# Fitting a nanobody to a DUF2170 family protein

The nanobody covers a surface of strands, helices and loops on a DUF2170 family protein from Cellvibrionaceae, where acidic side chains lie among hydrophobic ones. Every structure and change in binding described here is predicted, not measured.

Target sequence: MPTKKAASNQPKSSAHYQREFRKRLREQGLVKKEAWIIPENGKLLSLVEKELRLHIEPPTLGNAGQLVGDAMLSHNPPSWTIEKLYEALLTTDLATSELATFTVLNEDNTLEVTLHELGDLPLLLTIAGQQMLVEAVLWAVTDVNDTAEFDAAILRTHKYFPLSTIGVETFSDGNDYYTVFGALSTNSLLANIVLEIETLGVNVIQAANAYSHFLKDCIKKEGFLIDDIESAL

Starting binder: QVQLQESGGGLVQAGGSLRLSCAASGTVSRIFYMGWYRQAPGKEREFVATITRGGSTDYADSVKGRFTISRDNAKNTVYLQMNSLKPEDTAVYYCAVGLTPFSGIRYWGQGTQVTVSS

A model of the two together, with the target as the first chain:
């Protein structure tokens, strides 16, 4: 370790301050690596460097892109569009393992998600401004025996479904439907969006089971609508 | 909203076969299952067969082994192959669509007449 043996009144050099900086970094357990990059990527490299100062698992082929994405989000998080999100979702385990299929719909800013392990359950993902909604249909308001009783129950209990809530939406057919949905920022991490999709699929099935006693008797006696999906879990 | 276009009905002798088709159009992304119901004169509408997006099928006991439901997801079309037809199968056959596995039918076709003569 170099020490300053010269006269104490002399100005410290740039080399002195750089040695002290590197010494502090090595004491934190960091190492210096150098890279040649295109000049436009300098800011990205600085963001990735900040992430690499954290203690993380060694990167694999599959997580190197995520490390870069995480670094970009810490500085300028992305604002998702349906097209960018579609392309990103195709790289996830959901898509590559064929657990889900994603389809861009003709409706503005809407993506269909089909969950194959849940009997091809459809979800809709919609982006409007800075909000992203992931939505599953529960049932029509007219399927419920006493809507005032059901509404009061869901208002008191919907919070027990993680990352989801329950509301009513009027569809283009003029009918009202209860939906289970989650709301995210369009700046959300891809991993959080994937978690929302997976959680919503389970939640809507669990909500159907938990609230099925509010359905009219004719709906409950059909049986196949609920039992077939429950067995798929 | 979803529109349903049925076809394939008609008159057939007992023991014969017919194939019904129903094409769905409109906001088809929300469709979970498609199926067939029938209504004979003076009777209530009754379940015949249904198929989910994932291909799981269900049949009324009266048609098991004789009727086969299938689905072409690319065309949003459901088919009912009806073999070994009996005069008791005479009815108006309705295409049916459900949006969720948790509730009943939301959209109905106008129906197609099937008549089985003895």
């Amino acid at each position: 370790m170099p020490t300053k043996k010269a006269a104490s009144n002399q100005p410290k050099s740039s080399a002195h301050y750089q040695r002290e900086f590197r010494k502090r970094l090595r004491e934190q357990g960091l190492v210096k690596k150098e890279a040649w990059i295109i000049p436009e990527n300098g800011k990205l490299l600085s963001l990735v460097e900040k992430e690499l100062r954290l203690h993380i698992e060694p990167p694999t082929l599959g997580n190197a892109g995520q490390l870069v994405g995480d670094a970009m989000l810490s500085h300028n998080p992305p604002s998702w569009t349906i097209e960018k999100l579609y392309e990103a979702l195709l790289t996830t385990d959901l898509a590559t393992s064929e657990l889900a299929t994603f389809t861009v719909l003709n409706e503005d800013n809407t993506l269909e998600v089909t969950l194959h392990e849940l009997g091809d359950l459809p979800l809709l993902l919609t982006i409007a401004g800075q909000q992203m909604l992931v939505e599953a249909v529960l049932w029509a308001v007219t399927d419920v025996n006493d809507t005032a009783e059901f509404d009061a129950a869901i208002l008191r209990t919907h919070k027990y479904f993680p990352l989801s809530t329950i509301g009513v939406e009027t569809f283009s057919d003029g009918n009202d439907y209860y939906t289970v949905f989650g709301a995210l920022s369009t700046n959300s991490l891809l991993a959080n969006i994937v978690l929302e999709i997976e959680t919503l699929g389970v939640n809507v099935i669990q909500a159907a089971n938990a609230y099925s006693h509010f359905l009219k008797d004719c709906i409950k006696k059909e049986g196949f609508l609920i039992d077939d999906i429950e067995s798929a879990l | 909203q979803v529109q349903l276009q049925e076809s394939g009905g008609g008159l057939v002798q007992a023991g014969g076969s017919l194939r019904l088709s129903c094409a769905a159009s409109g906001t088809v992304s929300r469709i979970f299952y498609m199926g067939w119901y029938r209504q004979a004169p003076g009777k209530e509408r009754e379940f015949v067969a249904t198929i989910t997006r994932g291909g799981s099928t269900d049949y009324a006991d009266s048609v098991k082994g004789r009727f086969t439901i299938s689905r072409d997801n690319a065309k949003n079309t459901v088919y009912l192959q009806m073999n070994s037809l009996k005069p008791e199968d005479t009815a108006v056959y309705y295409c049916a669509v459900g949006l969720t596995p948790f509730s009943g039918i939301r959209y109905w076709g106008q129906g197609t007449q099937v008549t089985v003569s003895s």

Numbering is sequential along each chain, not by an antibody scheme. Edited residues belong to the binder, and the residues they touch belong to the target. Each design is built on and compared with the best so far, called the parent sequence.

## Across the three binding loops

Q: Binder Ser56, in CDR2, has no steady target contact. Does serine 56 to threonine push predicted affinity up or down?

A: Neither direction, it seems. Thr56 gains hydrogen bonds to Asp120, but they bring no clear advantage, and the parent sequence stays.

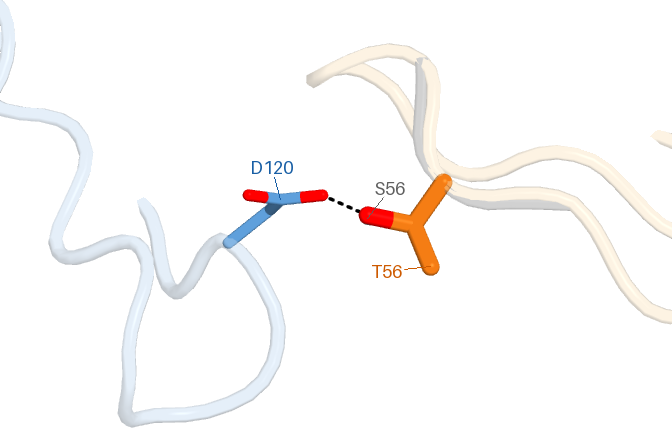
Serine 56 to threonine near target Asp120, with the old binder laid onto the new pose (old side chain gray, new orange, target blue). Only one of the repeated predictions is pictured each time, with dashes for its possible hydrogen bonds; a bond that most other predictions lack is treated as absent in the text.

Q: Thr27 in CDR1 has no steady contact, while Pro101 in CDR3 rests on Ile229. Do threonine 27 to arginine and proline 101 to asparagine help or harm modelled binding?

A: They harm it. No reliable pose emerges. Losing proline's rigidity may loosen CDR3, though either edit could be responsible.

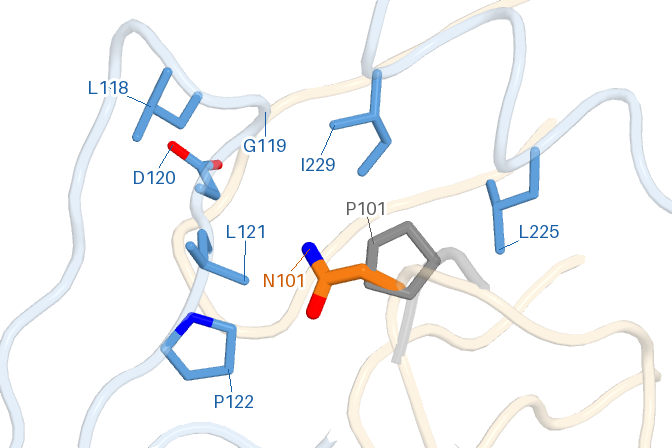
Proline 101 to asparagine, with target Leu121, Pro122 and Ile229.

Q: Arg53 in CDR2 forms a salt bridge with Glu112 and lies against Pro122. Is arginine 53 to threonine predicted to improve on the parent sequence?

A: Yes, and the edit is carried forward. Thr53 only grazes Glu112. Perhaps the salt bridge does not repay the cost of immobilizing a long side chain and stripping away its water.

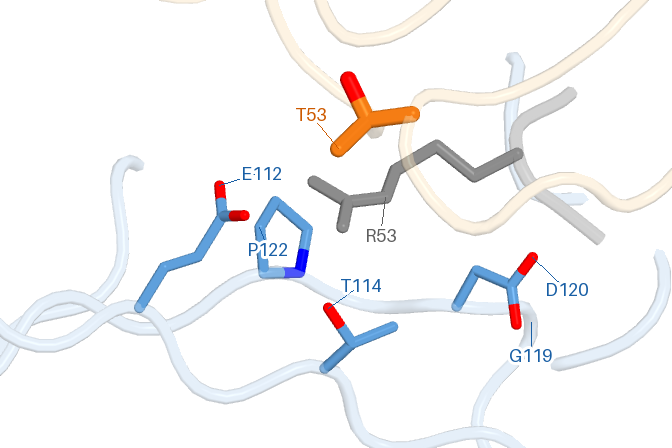
Arginine 53 to threonine, with target Glu112 and Pro122.

## The CDR3 tip and CDR2

Q: Binder Phe102 nestles among Leu121, Leu138, Trp139, Val204, Ile205, Ala208, Phe224 and Ile226; binder Gly104 skims Glu222, Gly223 and Leu225. Which way do phenylalanine 102 to tyrosine and glycine 104 to serine move expected affinity?

A: Far down, with no trustworthy pose. The hydrophobic pocket may reject tyrosine's hydroxyl, or the loop may need glycine's flexibility.

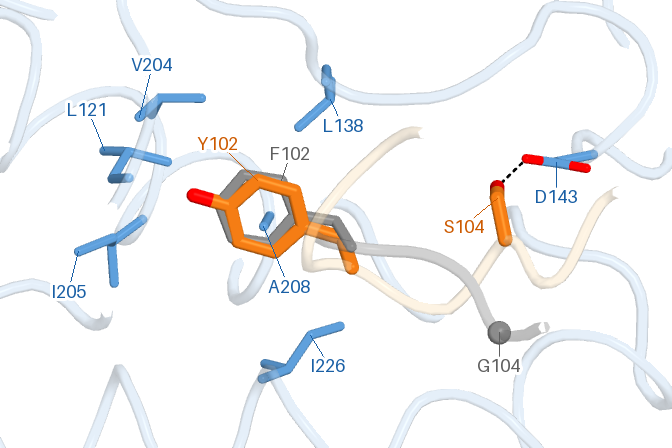
Phenylalanine 102 to tyrosine and glycine 104 to serine, with target Leu121, Leu138 and Ile205.

Q: Beside the pocket-filling Phe102, binder Ser103 lightly touches Asp143, Ile219, Gly223 and Leu225. Do phenylalanine 102 to valine and serine 103 to asparagine help or harm predicted binding?

A: They harm it greatly, and the binder cannot be placed with confidence. Valine probably underfills the pocket, although asparagine may contribute.

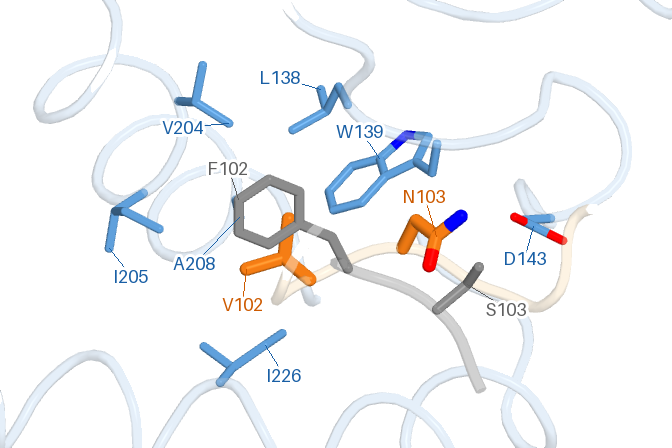
Phenylalanine 102 to valine and serine 103 to asparagine, with target Trp139, Asp143 and Val204.

Q: Gly55 in CDR2 brushes Asp120. Is glycine 55 to alanine a predicted improvement?

A: No, a step backward. Ala55 still brushes Asp120, but the binder shifts position. The loop may need a backbone shape that glycine adopts more easily.

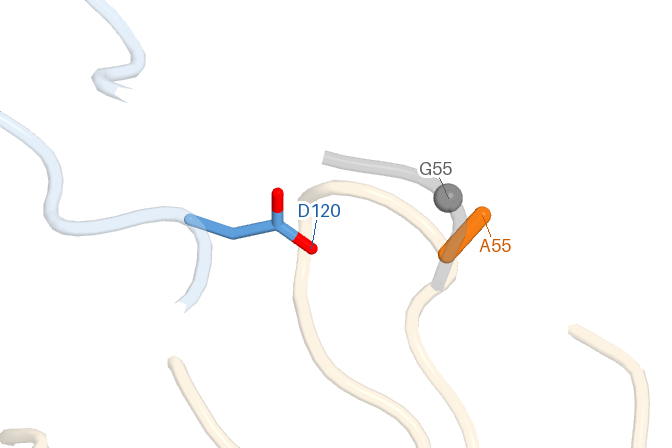
Glycine 55 to alanine, with target Asp120.

## CDR1 and its neighboring loops

Q: Tyr33 in CDR1 leans on Leu225, and Ile105 in CDR3 just reaches Glu222 and Leu225. Do tyrosine 33 to alanine and isoleucine 105 to valine send computed affinity up or down?

A: Up, and both join Thr53 in the parent sequence. Ala33 grazes Phe224, and Val105 settles against it. Binder Thr27 now meets Ser172, and binder Arg30 gains salt bridges to Glu135 and Glu169, while binder Arg106 loses its bridge to Asp143. Smaller side chains may let the loops seat better, but neither edit can be credited alone.

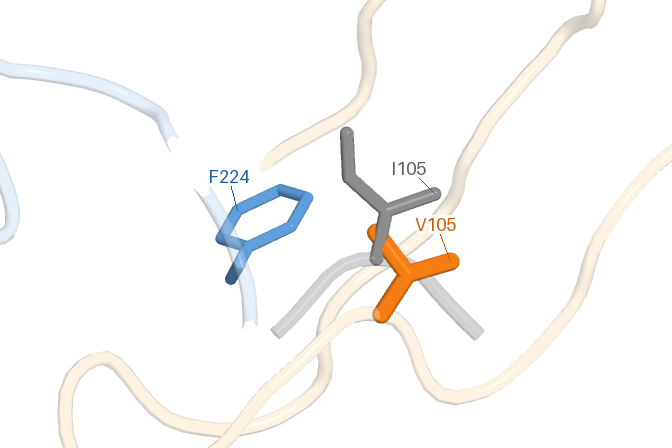
Isoleucine 105 to valine, with target Phe224.

Q: Ser29 in CDR1 makes glancing contact with Ser172. Does serine 29 to phenylalanine help or harm modelled binding?

A: It harms it. Phe29 lies against Leu124, but binder Arg106 loses its hydrogen bond to Tyr177. Fitting the ring in may disturb the interface elsewhere.

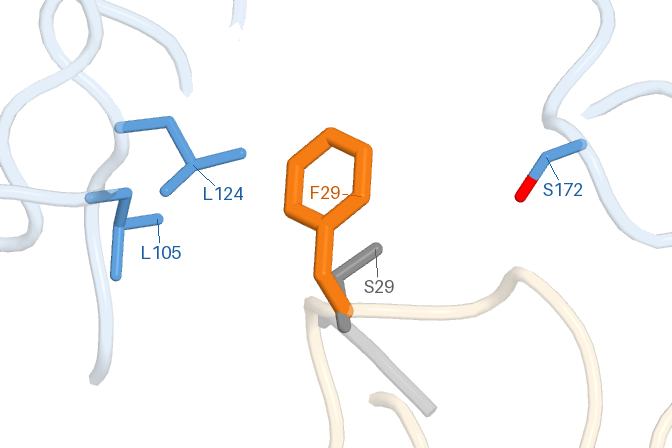
Serine 29 to phenylalanine, with target Leu124 and Ser172.

Q: Binder Ala33 grazes Phe224, and binder Val105 presses against it. Are alanine 33 to arginine and valine 105 to phenylalanine expected to improve on the parent sequence?

A: No, they set it back. Both new side chains skim Glu222, Arg33 only grazes Phe224, and binder position 105 and framework Tyr37 lose their packing on that ring. This loss may outweigh new CDR3 contacts with Leu225, Ile226 and Asp143.

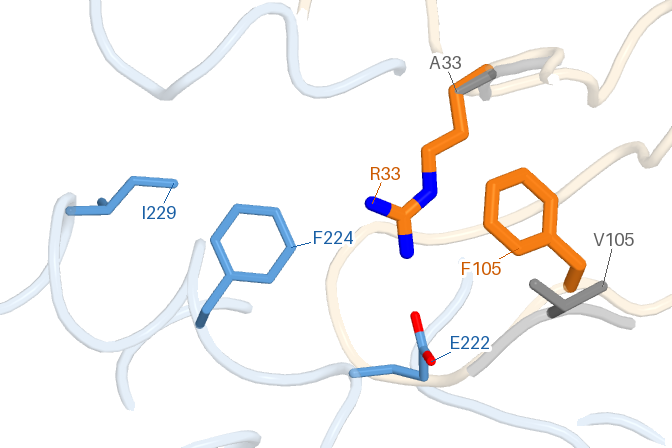
Alanine 33 to arginine and valine 105 to phenylalanine, with target Glu222 and Phe224.

Q: In CDR2, Thr53 now has no steady contact, and Ser56 hydrogen-bonds to Asp120. Do threonine 53 to arginine and serine 56 to threonine raise or lower predicted affinity?

A: They lower it. Arg53 regains its salt bridge to Glu112 and Thr56 keeps the Asp120 bond, while binder Thr27 leaves Ser172. Arginine is the likelier cause, since Thr56 alone made little difference earlier.

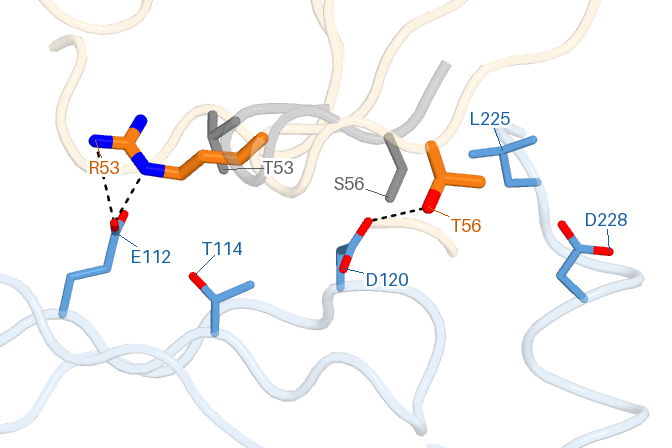
Threonine 53 to arginine and serine 56 to threonine, with target Glu112 and Asp120.

Q: In CDR1, Phe32 rests on Pro122 and Ala33 brushes Phe224. Do phenylalanine 32 to tyrosine and alanine 33 to isoleucine help or harm computed binding?

A: They harm it. Tyr32 hydrogen-bonds to the Gly119 backbone and contacts Pro122 and Ile226, while Ile33 meets Phe224. However, binder Arg30 loses its salt bridges and binder Arg106 its bond to Tyr177. Added bulk may pull CDR1 out of line.

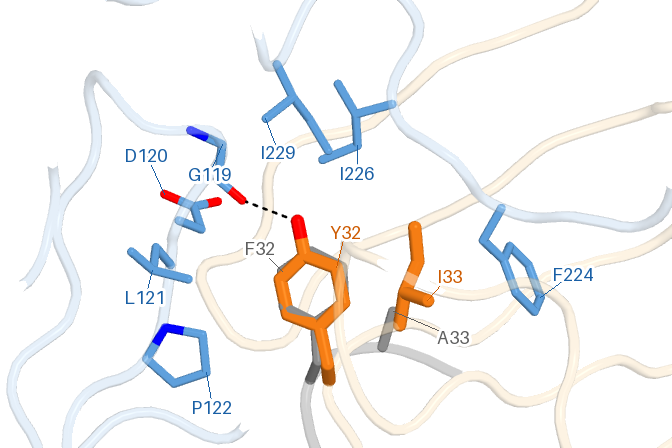
Phenylalanine 32 to tyrosine and alanine 33 to isoleucine, with target Gly119, Pro122 and Phe224.

Q: Binder Thr53 still lacks a steady partner. Is threonine 53 to arginine, by itself, a predicted improvement?

A: No, a step backward. Arg53 pairs with Glu112 and binder Val105 gains a backbone hydrogen bond to Glu222, but CDR3 loses packing on Val137 and its bond to Tyr177. The salt bridge seems to come at the expense of fit elsewhere.

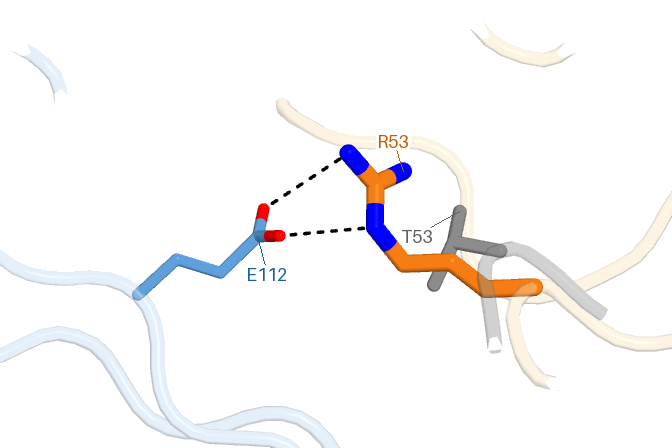
Threonine 53 to arginine, with target Glu112.

## CDR3 and CDR1 against the target's strands

Q: Binder Pro101 contacts Leu121 and Ile229, and binder Phe102 fills the hydrophobic pocket. Do proline 101 to alanine and phenylalanine 102 to histidine help or harm predicted binding?

A: They harm it severely, leaving no dependable pose. A more polar ring probably suits the pocket poorly, and alanine may brace the loop less well.

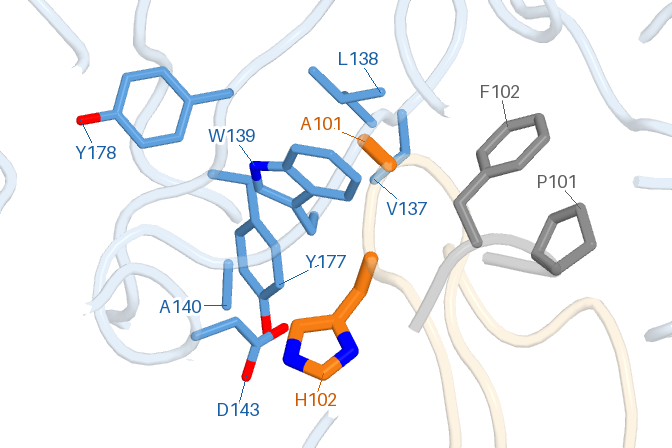
Proline 101 to alanine and phenylalanine 102 to histidine, laid onto the earlier design's pose, with target Leu138 and Trp139.

Q: Binder Ala33 sits at the edge of Phe224. Does alanine 33 to arginine alone push expected affinity up or down?

A: Down. Arg33 hardly reaches Leu225 and forms no salt bridge. Within CDR1, Phe32 gains contact with Asp120, but Thr27 leaves Ser172, and Arg30 loses Leu124 and Glu135. Again, a larger residue here appears to displace the loop.

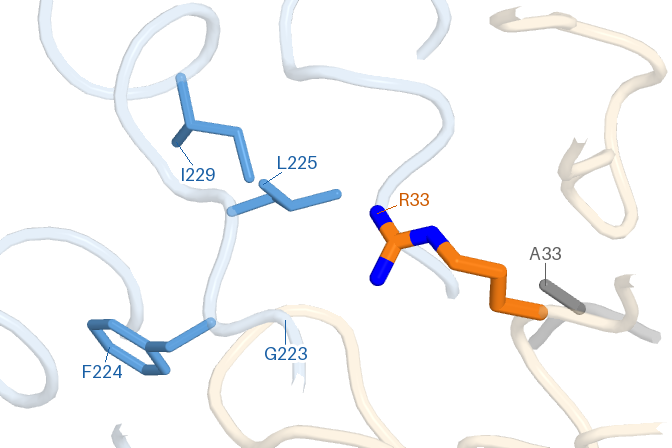
Alanine 33 to arginine, with target Phe224 and Leu225.

Q: Binder Phe32 lies on Pro122, and binder Ser103 hydrogen-bonds to Asp143. Are phenylalanine 32 to tyrosine and serine 103 to tyrosine predicted to improve on the parent sequence?

A: No, they fall behind it. Tyr32 adds contacts with Gly119 and Phe224. Tyr103 bonds to Asp143 and the Ala140 backbone and reaches Trp139, Leu215 and Ile219. Yet binder Arg30 loses Glu169 and binder Thr100 loses Val137, suggesting that the new contacts displace more useful ones.

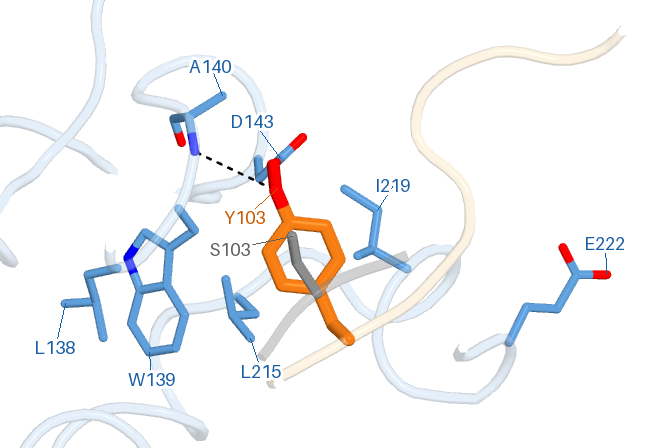
Serine 103 to tyrosine, with target Trp139, Ala140 and Asp143.

Q: Binder Arg30 lies across Leu124 and Phe171 and pairs with Glu135 and Glu169; binder Pro101 touches Leu121 and Ile229. Which way do arginine 30 to tyrosine and proline 101 to histidine move modelled affinity?

A: Far down. The pose shifts, with Tyr30 on Pro122, Leu124 and Val137, and His101 on Ile229. Lost charge pairing and a less rigid CDR3 are both plausible causes.

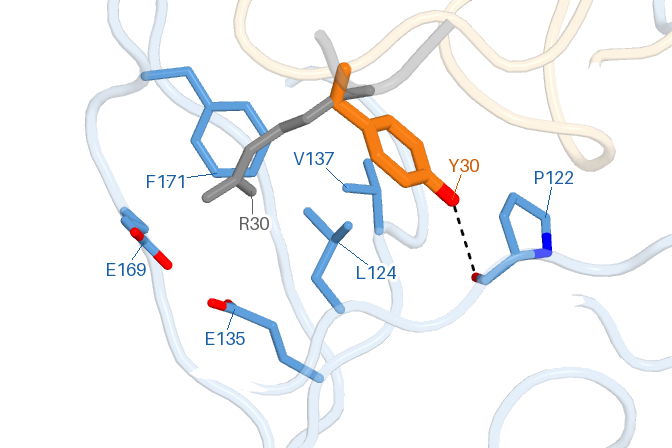
Arginine 30 to tyrosine, with target Leu124, Glu135 and Glu169.

Q: Binder Arg30 holds those same salt bridges, and binder Phe32 covers Pro122. Do arginine 30 to glycine and phenylalanine 32 to proline help or harm predicted binding?

A: They harm it greatly, and no convincing pose remains. The edits remove CDR1's main contacting side chains and may also distort its backbone.

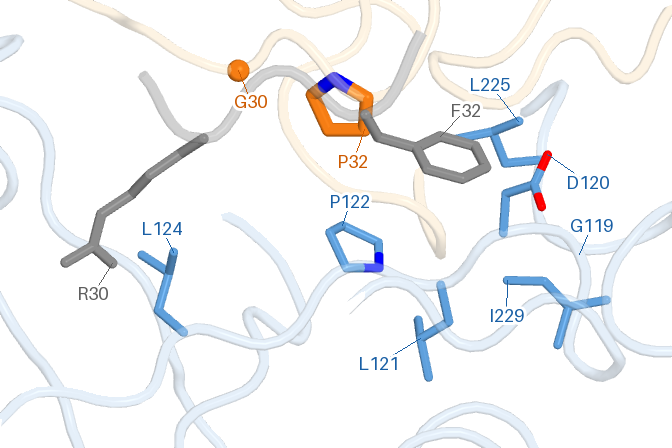
Arginine 30 to glycine and phenylalanine 32 to proline, with target Pro122 and Leu124.

## The whole interface

The best design carries tyrosine 33 to alanine, arginine 53 to threonine and isoleucine 105 to valine. It is predicted to be far better than the start, with moderate confidence in its interface.

Final binder: QVQLQESGGGLVQAGGSLRLSCAASGTVSRIFAMGWYRQAPGKEREFVATITTGGSTDYADSVKGRFTISRDNAKNTVYLQMNSLKPEDTAVYYCAVGLTPFSGVRYWGQGTQVTVSS

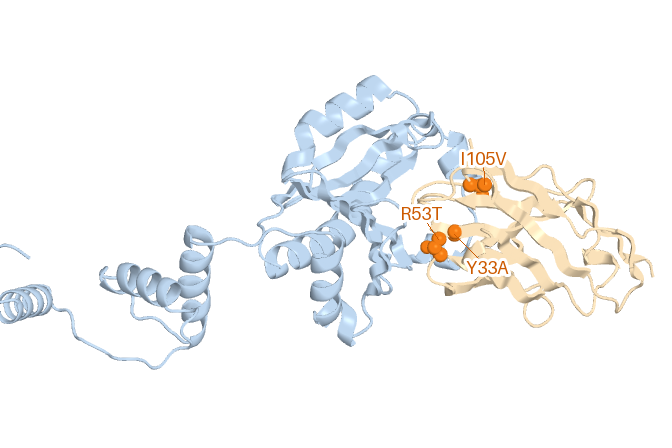
The final complex, with the target pale blue, the binder pale orange and the changed side chains as orange spheres.

The predictions favor a CDR3 with Phe102 in the hydrophobic pocket and Pro101 beside it, flanked by small polar residues: Thr100 bonds to the Val137 and Leu138 backbone, and Ser103 to Asp143. In CDR1, they favor positively charged Arg30 at Glu135 and Glu169, with Phe32 on Pro122. These preferences rest on contacts and paired edits, so individual contributions remain uncertain.

Elsewhere on the binder they favor compact side chains: Ala33 and Val105 near target Phe224, and Thr53 and Gly55 in CDR2. They argue against arginine at binder position 33 or 53, a large ring at 29, and smaller or more polar residues at 102.